User: The target is ferredoxin from Enterobacterales.

Target sequence: MNAEFNDCIALCYRCATACDHCAAACLLDADASEMSVCISLNQQCAALCRVTAQLLAAQSELSEQLCTITSMACQLADWECQKHQHPHCQTCAEICLQCADSCMTVGMAE

Starting antibody Fv, with heavy (HC) and light (LC) chains each numbered sequentially: VH: QVQLVQSGAEVKKPGSSVKVSCKASGGSLFRLEIHWVRQAPGQGLEWIGRILAVFGLTNYNQKFKGRATITADKSTSTAYMELSSLRSEDTAVYYCARHDADTHGLFKYWGQGTLVTVSS VL: QIQLTQSPSSLSASVGDRVTITCSASSSVDDLYWYQQKPGKAPKAWIYYTDNLESGVPSRFSGSGSGTDYTLTISSLQPEDFATYYCQQLYEGPYTFGGGTKVEIK

Computed backbone of the complex, before any changes:
Amino acid sequence: MNAEFNDCIALCYRCATACDHCAAACLLDADASEMSVCISLNQQCAALCRVTAQLLAAQSELSEQLCTITSMACQLADWECQKHQHPHCQTCAEICLQCADSCMTVGMAE
Amino acid sequence: QVQLVQSGAEVKKPGSSVKVSCKASGGSLFRLEIHWVRQAPGQGLEWIGRILAVFGLTNYNQKFKGRATITADKSTSTAYMELSSLRSEDTAVYYCARHDADTHGLFKYWGQGTLVTVSS
Amino acid sequence: QIQLTQSPSSLSASVGDRVTITCSASSSVDDLYWYQQKPGKAPKAWIYYTDNLESGVPSRFSGSGSGTDYTLTISSLQPEDFATYYCQQLYEGPYTFGGGTKVEIK
């Protein structure tokens, strides 16, 4: 397993953790109803990141295609989280950006 | 490695529109966001807006809302910024820029700039 | 929107001088970003996350600050440092720039 795959796996788990934390924190905010898109996108991103890490570790033939989808999910979560000035949203946006780039690198043949 | 190549200079009359292109080479345009920034002669930098090209999502500086339209074409790896109802104060160099994941959104990659001159 | 006020707008300095440029935000931002621009060229990324130098930036440059008040310092000005410097915030859209500080030869 090459270094790019290992780095991507680590970022995916970090991103899934940040997204799950962010979604949970958003549910506890006084304005939780205004955070519904952020919660949904974070939950989707976290789920995809976890599966992607598992398939990369298993060296699945599906890893490249899944990395592309997961990169798109991370980009969307980053875009949405940037709109909100809660610390958990800003933290999530930061790791989603990094994860999106790493997944795109693995998922795209040169 | 990543290069952003913009369309050439344009001279326009007041009331018309201009559409500036920004083509990514050495990497995909759709990897990250593309931002547009302008600079009037002898003046500072002014953020116009951004596009998340993979989804076509846009966000604009309210100053330009209604006049600026940012788009992207996935098949050509090209982003566009159109500014309508041009006035003399829109004379500026228009830049596209791409942020970088390692530096959390710092605009690391810039196009060469496109001079748009609006003269009566 | 968050306004960034740079001070001074211009300065004249000699090679070897210590130069300090300030950037004040109208409300708190988490971090600040700096660009160097030479005439006729696009801005270059210079400092990110307030105090991290971009690759290739000489160690005589430094950044500091928090909240609303940030600085860029050049410890010993060199001929290649004569340029205009811009700050930018990425905390809240629109992602505004400061007005710039032109560093000129005395």
């Amino acid at each position: 397993m090459n270094a790019e795959f290992n780095d991507c796996i680590a970022l995916c788990y970090r991103c899934a953790t940040a997204c799950d934390h962010c979604a949970a924190a958003c549910l506890l905010d006084a304005d939780a109803s205004e955070m519904s898109v952020c919660i949904s996108l974070n939950q989707q991103c976290a789920a995809l990141c976890r599966v992607t890490a598992q398939l990369l570790a298993a060296q699945s033939e599906l890893s490249e295609q899944l990395c592309t989808i997961t990169s798109m999910a991370c980009q969307l979560a980053d875009w949405e989280c940037q709109k909100h000035q809660h610390p958990h949203c800003q933290t999530c946006a930061e790791i989603c950006l990094q994860c999106a780039d790493s997944c795109m690198t693995v998922g795209m043949a040169e | 490695q990543v290069q952003l190549v913009q369309s050439g200079a344009e001279v326009k009359k007041p009331g018309s529109s201009v559409k500036v292109s920004c083509k990514a080479s050495g990497g995909s345009l759709f990897r990250l966001e593309i931002h547009w920034v302008r600079q009037a002669p002898g003046q500072g930098l002014e953020w116009i807006g951004r596009i998340l090209a993979v989804f076509g999502l846009t966000n604009y500086n309210q100053k330009f809302k209604g006049r600026a339209t940012i788009t992207a074409d996935k098949s050509t790896s090209t982003a566009y910024m159109e500014l309508s109802s041009l006035r003399s104060e829109d004379t500026a160099v228009y830049y596209c820029a791409r942020h970088d994941a390692d530096t959390h959104g710092l605009f690391k990659y810039w196009g060469q700039g496109t001079l748009v001159t609006v003269s009566s | 929107q968050i306004q960034l006020t740079q001070s001074p707008s211009s300065l004249s300095a000699s090679v070897g001088d210590r130069v300090t440029i300030t950037c004040s935000a109208s409300s708190s931002v988490d971090d600040l970003y700096w660009y160097q621009q030479k005439p006729g060229k696009a801005p270059k990324a210079w400092i990110y996350y307030t105090d991290n130098l971009e690759s290739g930036v000489p160690s005589r440059f430094s950044g500091s600050g928090s909240g609303t008040d940030y600085t860029l310092t050049i410890s010993s000005l060199q001929p290649e440092d004569f340029a205009t410097y811009y700050c930018q915030q990425l905390y809240e859209g629109p992602y505004t720039f400061g007005g710039g500080t032109k560093v000129e030869i005395k």

Reply: All structures and binding outcomes here are computed predictions, untested by experiment.

User: What does HC H104R do in the first round?

Reply: Predicted affinity stays about level. The histidine rests against target E94, while the arginine forms a salt bridge with target D78, hydrogen-bonds to the backbone of target A93 and lies against A93 and L97. HC A101 loses its contact with target L97, so gains and losses may cancel. The starting design remains the parent sequence, the one that each edit is made on and compared with.

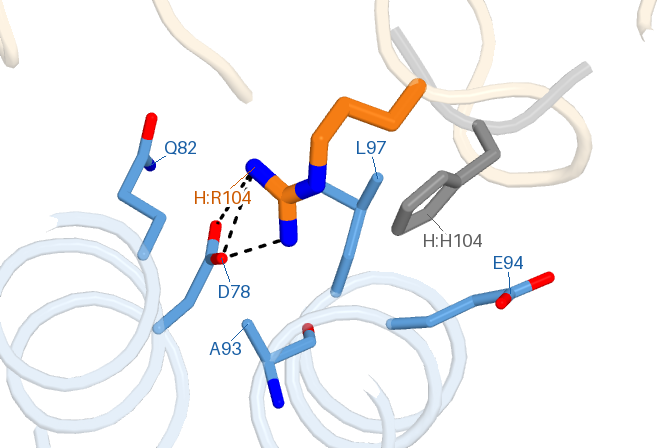
HC H104R with target D78, Q82, A93, E94 and L97, showing the old side chain in gray, the new one in orange and the target residues in blue. In every panel, a dashed line is a polar contact in that particular model; a bond that most other predictions lack is treated as absent in the text.

User: What about HC A101L?

Reply: It is predicted to weaken binding and is dropped. The alanine sits against target L97, Q98 and D101, and with leucine the complex cannot be modelled reliably. The space beside this helix may suit only a small side chain.

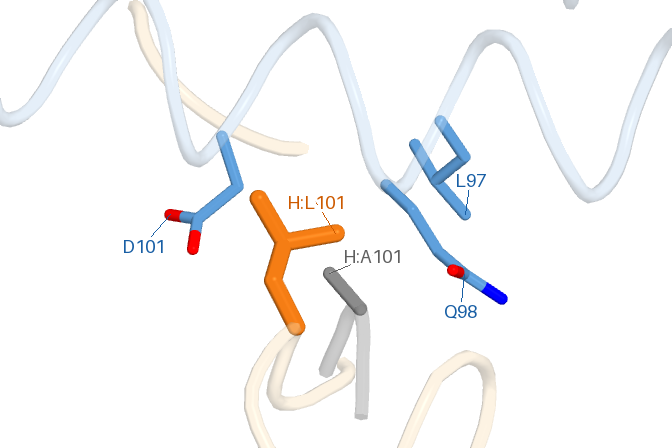
HC A101L with target L97, Q98 and D101.

User: How does LC Y95T fare?

Reply: It is expected to make little difference, and the parent sequence stands. The CDR-L3 tyrosine hydrogen-bonds to target Q82, whereas the shorter threonine makes no lasting contact. That bond seems dispensable, perhaps because HC E33 and HC R50 also engage the same glutamine.

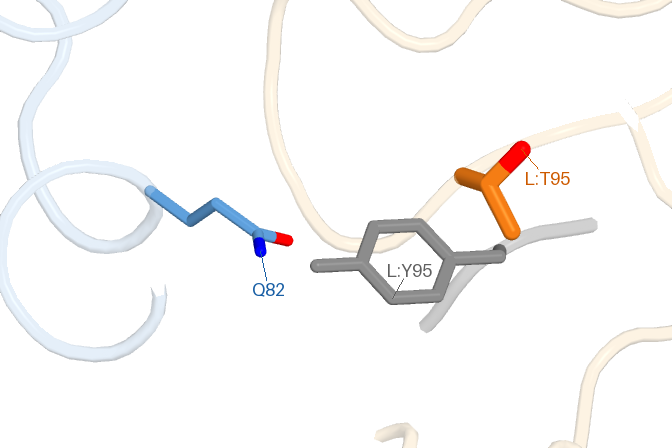
LC Y95T with target Q82.

User: And HC H99P?

Reply: Predicted affinity rises, so the edit joins the parent sequence. The CDR-H3 histidine touches target L97. Proline gives up that contact, but a hydrogen bond appears between the backbone of HC F30 and target Q75. The benefit is probably indirect: proline restricts the backbone and may help the neighboring loops settle against the target.

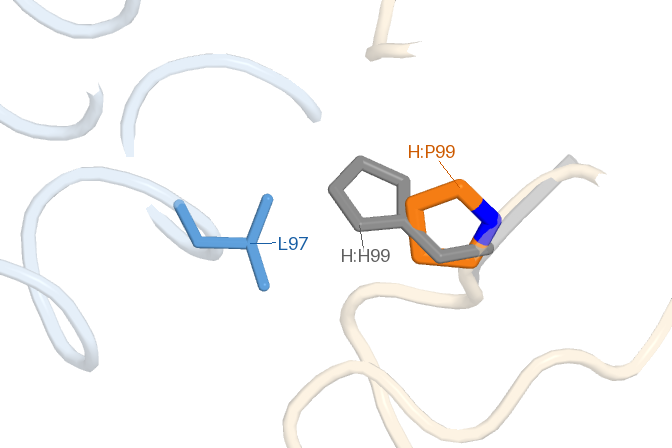
HC H99P with target L97.

User: What happens with HC L57D?

Reply: This edit is expected to hurt badly and is discarded. The CDR-H2 leucine lies against target W79, and the aspartate variant has no dependable bound arrangement. A short, charged side chain is costly to strip of water and is probably a poor partner for the tryptophan ring.

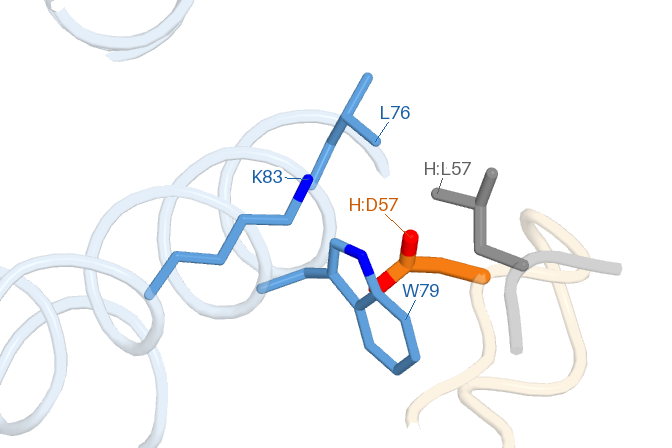
HC L57D laid onto the earlier design's pose, with target L76, W79 and K83.

User: What does the round with HC I51L show?

Reply: Predicted affinity falls, so isoleucine stays. Both residues only graze target W79, but with leucine the backbone bond from HC F30 to target Q75 disappears. Different branching may alter packing inside the antibody enough to shift the adjacent loop.

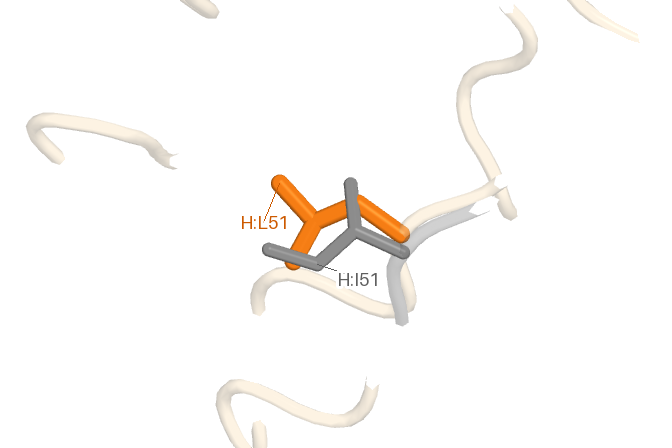
HC I51L, with no target residue close enough to draw.

User: How about HC F30P?

Reply: It is predicted to weaken binding and is not kept. The CDR-H1 phenylalanine bonds to target Q75 through its backbone, while proline holds no stable contact. Proline lacks an amide hydrogen and limits backbone angles, and either property could disturb the loop shape that the bond needs.

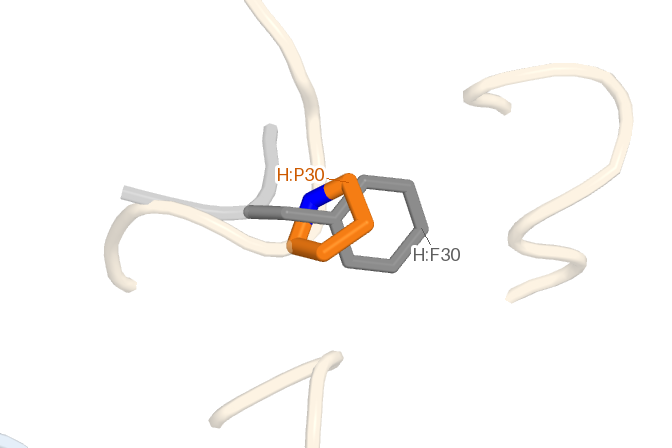
HC F30P, with no target residue near enough to show.

User: What comes of HC F55Y?

Reply: Predicted affinity falls sharply, leaving the parent sequence as it is. This CDR-H2 phenylalanine covers target M72 and L76, a nonpolar patch on a helix. The tyrosine variant cannot be placed with confidence. Its only addition is a hydroxyl, which may be crowded or left without a hydrogen-bond partner there.

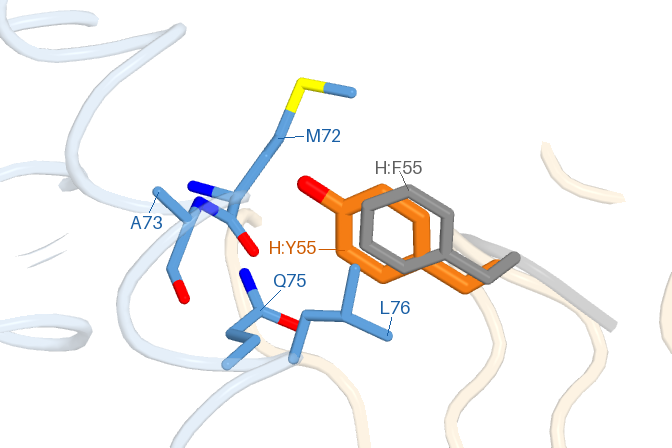
HC F55Y laid onto the earlier design's pose, with target M72, A73, Q75 and L76.

User: And HC L32F?

Reply: The edit is predicted to strengthen binding and is carried forward with HC H99P. Leucine touches target L97, while phenylalanine spans both L97 and D101, a helical turn apart. HC F30 also picks up target M108, and HC A101 meets target Q98. The broader ring plausibly fills the space along this helix more completely.

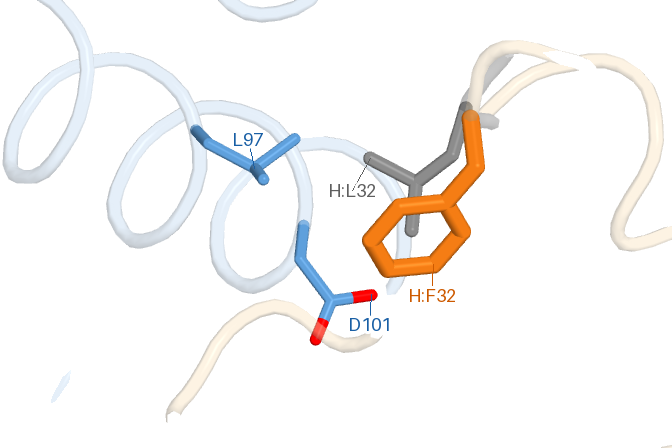
HC L32F with target L97 and D101.

User: What does HC I51W do?

Reply: A large fall in predicted affinity rules it out. Isoleucine hardly reaches target W79, yet tryptophan leaves no trustworthy model of the complex. Together with the leucine result, this suggests that the position supports CDR-H2 and depends on isoleucine's size and shape.

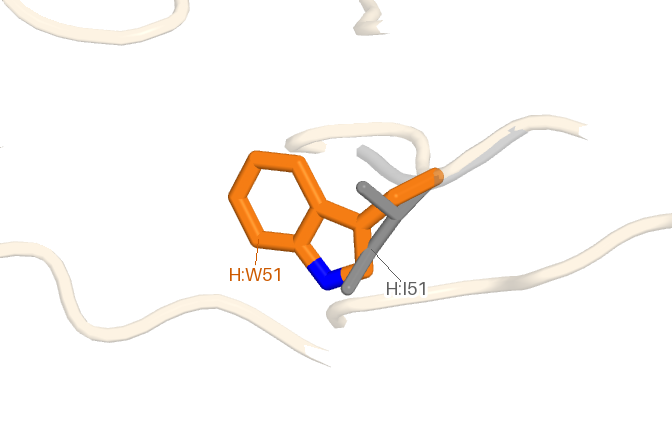
HC I51W, with no target residue within drawing distance.

User: How does HC D100V turn out?

Reply: It is expected to hurt considerably, so aspartate is retained. The aspartate only brushes target L97, and valine has no persistent contact. HC F32 also loses its hold on target L97. These small changes do not fully explain so large an effect, though the aspartate may help shape CDR-H3.

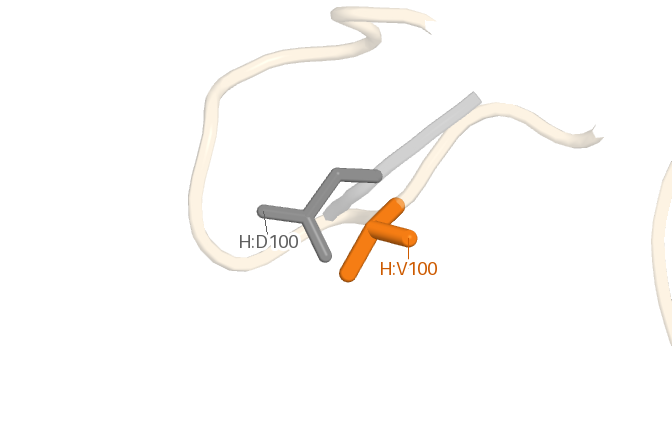
HC D100V, with no target residue close enough to draw.

User: What about HC E33Y?

Reply: Binding is predicted to weaken greatly, and the edit is dropped. The glutamate lies against target W79 and hydrogen-bonds to target Q82, although it sits near the like charge of target D78. Tyrosine would remove that repulsion, but gives no reliable bound structure. The glutamate's interactions seem to outweigh the cost of its charge.

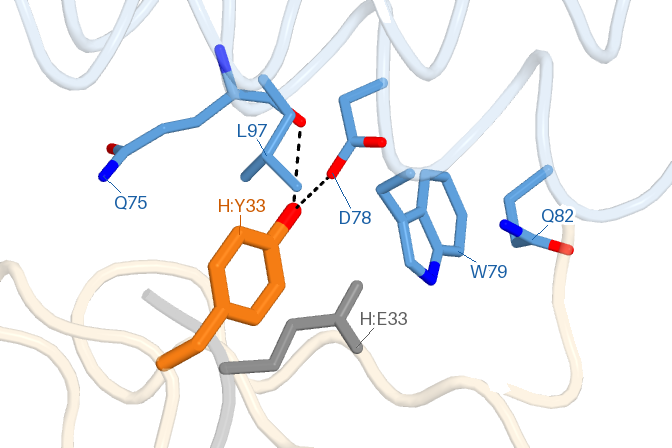
HC E33Y with target Q75, D78, W79, Q82 and L97.

User: And the round with HC T58F?

Reply: Predicted affinity falls steeply, so threonine stays. It makes only glancing contact with target W79, and the phenylalanine variant has no convincing placement. The contacts leave the cause unclear, but a bulky ring could displace HC L57 and HC N59, which both lean on that tryptophan.

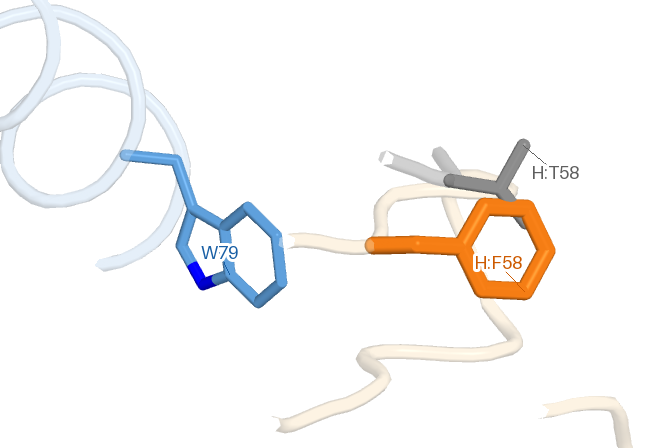
HC T58F with target W79.

User: What is the effect of HC R31H?

Reply: It is expected to hurt and is set aside. Arginine forms a salt bridge with target D101, lies along M104 and hydrogen-bonds to T105 on the same helix. Histidine touches target M104 and M108, but offers D101 only a hydrogen bond, and HC F30 loses target M108. The shorter, mostly neutral side chain probably cannot replace the charge pair.

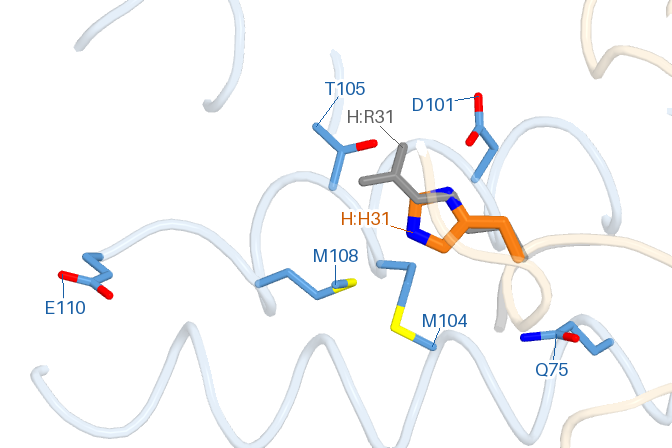
HC R31H with target Q75, D101, M104, T105, M108 and E110.

User: How does HC E33I do?

Reply: It is predicted to weaken binding severely and is not adopted. Isoleucine cannot reproduce the glutamate's hydrogen bond to target Q82, and the complex becomes too uncertain to read. Since an aromatic and an aliphatic replacement both fare poorly, loss of the carboxylate is a likelier common cause than bulk alone.

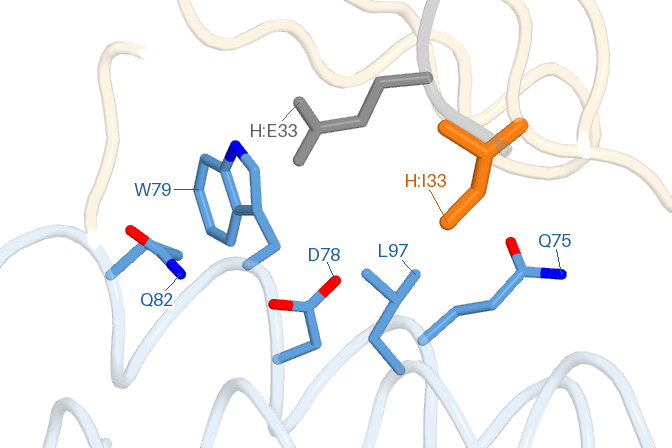
HC E33I with target Q75, D78, W79, Q82 and L97.

User: What happens with HC K108R?

Reply: Predicted affinity is essentially unchanged, and the parent sequence keeps lysine. Neither positively charged side chain contacts the target consistently. Elsewhere HC F30 gains target M104, while HC A101 loses target Q98 and LC Y49 loses its hydrogen bond to target E94.

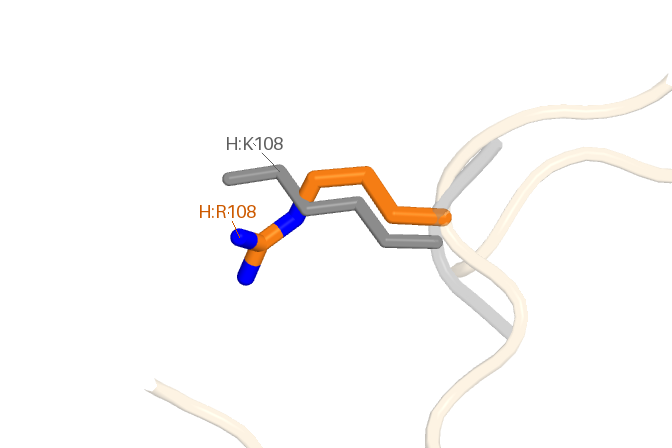
HC K108R, with no target residue near enough to show.

User: What about LC P94L?

Reply: Predicted affinity rises sharply, and the edit enters the parent sequence. Neither proline nor leucine holds a contact with the target, but their CDR-L3 neighbors gain some: LC L90 now rests on target Q82, and LC G93 forms a backbone-to-backbone hydrogen bond with it. Removing proline may free the loop to approach. HC F30 also gains target M104, while HC A101 and LC Y49 lose their links to target Q98 and E94. Those same shifts accompany the neutral HC K108R, which points to the contacts at target Q82 as the likelier source of the gain.

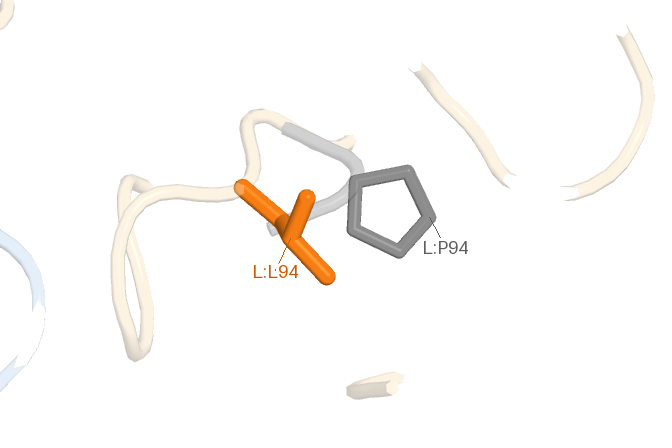
LC P94L, with no target residue close enough to draw.

User: And HC R50V?

Reply: This edit is expected to hurt greatly and is rejected. Arginine lies against target W79 and hydrogen-bonds to target Q82, whereas valine keeps only the tryptophan contact. LC L90 also loses target Q82, and a new contact between LC E92 and target K83 apparently does not compensate. The position seems to need arginine's reach and polar tip.

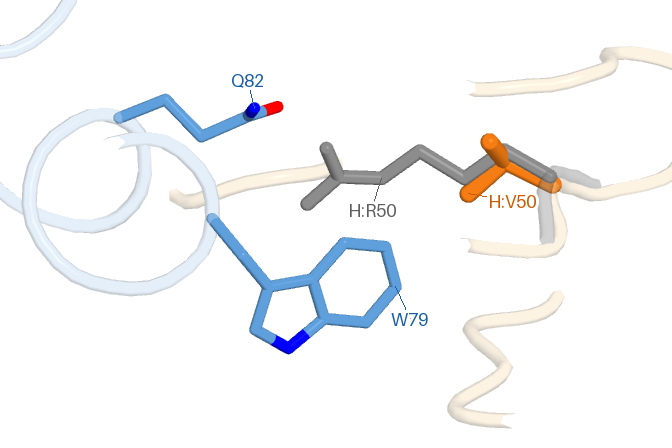
HC R50V with target W79 and Q82.

User: Which design ranks highest overall?

Reply: The variant carrying HC L32F/H99P and LC P94L does. It is predicted to bind far more strongly than the start, and its interface is modelled with confidence.

Its sequence: VH: QVQLVQSGAEVKKPGSSVKVSCKASGGSLFRFEIHWVRQAPGQGLEWIGRILAVFGLTNYNQKFKGRATITADKSTSTAYMELSSLRSEDTAVYYCARPDADTHGLFKYWGQGTLVTVSS VL: QIQLTQSPSSLSASVGDRVTITCSASSSVDDLYWYQQKPGKAPKAWIYYTDNLESGVPSRFSGSGSGTDYTLTISSLQPEDFATYYCQQLYEGLYTFGGGTKVEIK

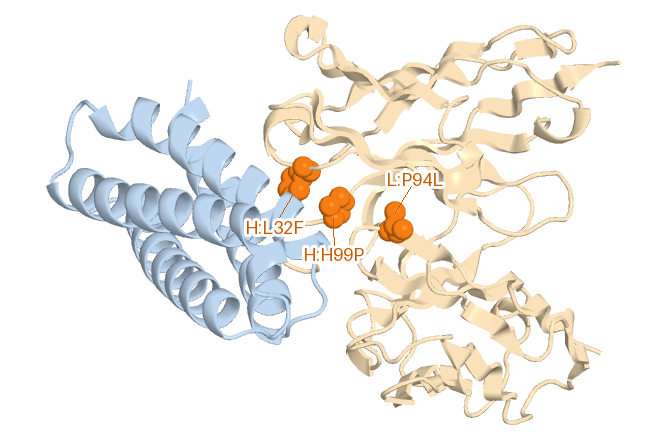
The whole final complex, with the target in pale blue, the binder in pale orange and the side chains that differ from the start as orange spheres.

User: What does this target want from a binder?

Reply: The predictions favor nonpolar cover on its helices, joined to well-placed polar contacts. Target M72 and L76 suit phenylalanine at HC 55, and target W79 suits the leucines at HC 52 and 57. Target Q82 is best served by hydrogen bonds from HC E33 and HC R50 and by the CDR-L3 backbone, with leucine preferred to proline at LC 94. Along target L97 to M108, the favored residues are a positive arginine at HC 31, an aromatic ring at HC 32 and a small alanine at HC 101. Proline at HC 99 appears to help indirectly.

HC 104, HC 108 and LC 95 tolerate the replacements tried, without clear gain. The predictions disfavor a hydroxyl on the HC 55 ring, a negative charge at HC 57, more bulk at HC 101, proline at HC 30 and the loss of the charged side chains at HC 31, 33 and 50. They also favor keeping HC I51, HC T58 and HC D100, which scarcely meet the target but may hold the binding loops in shape.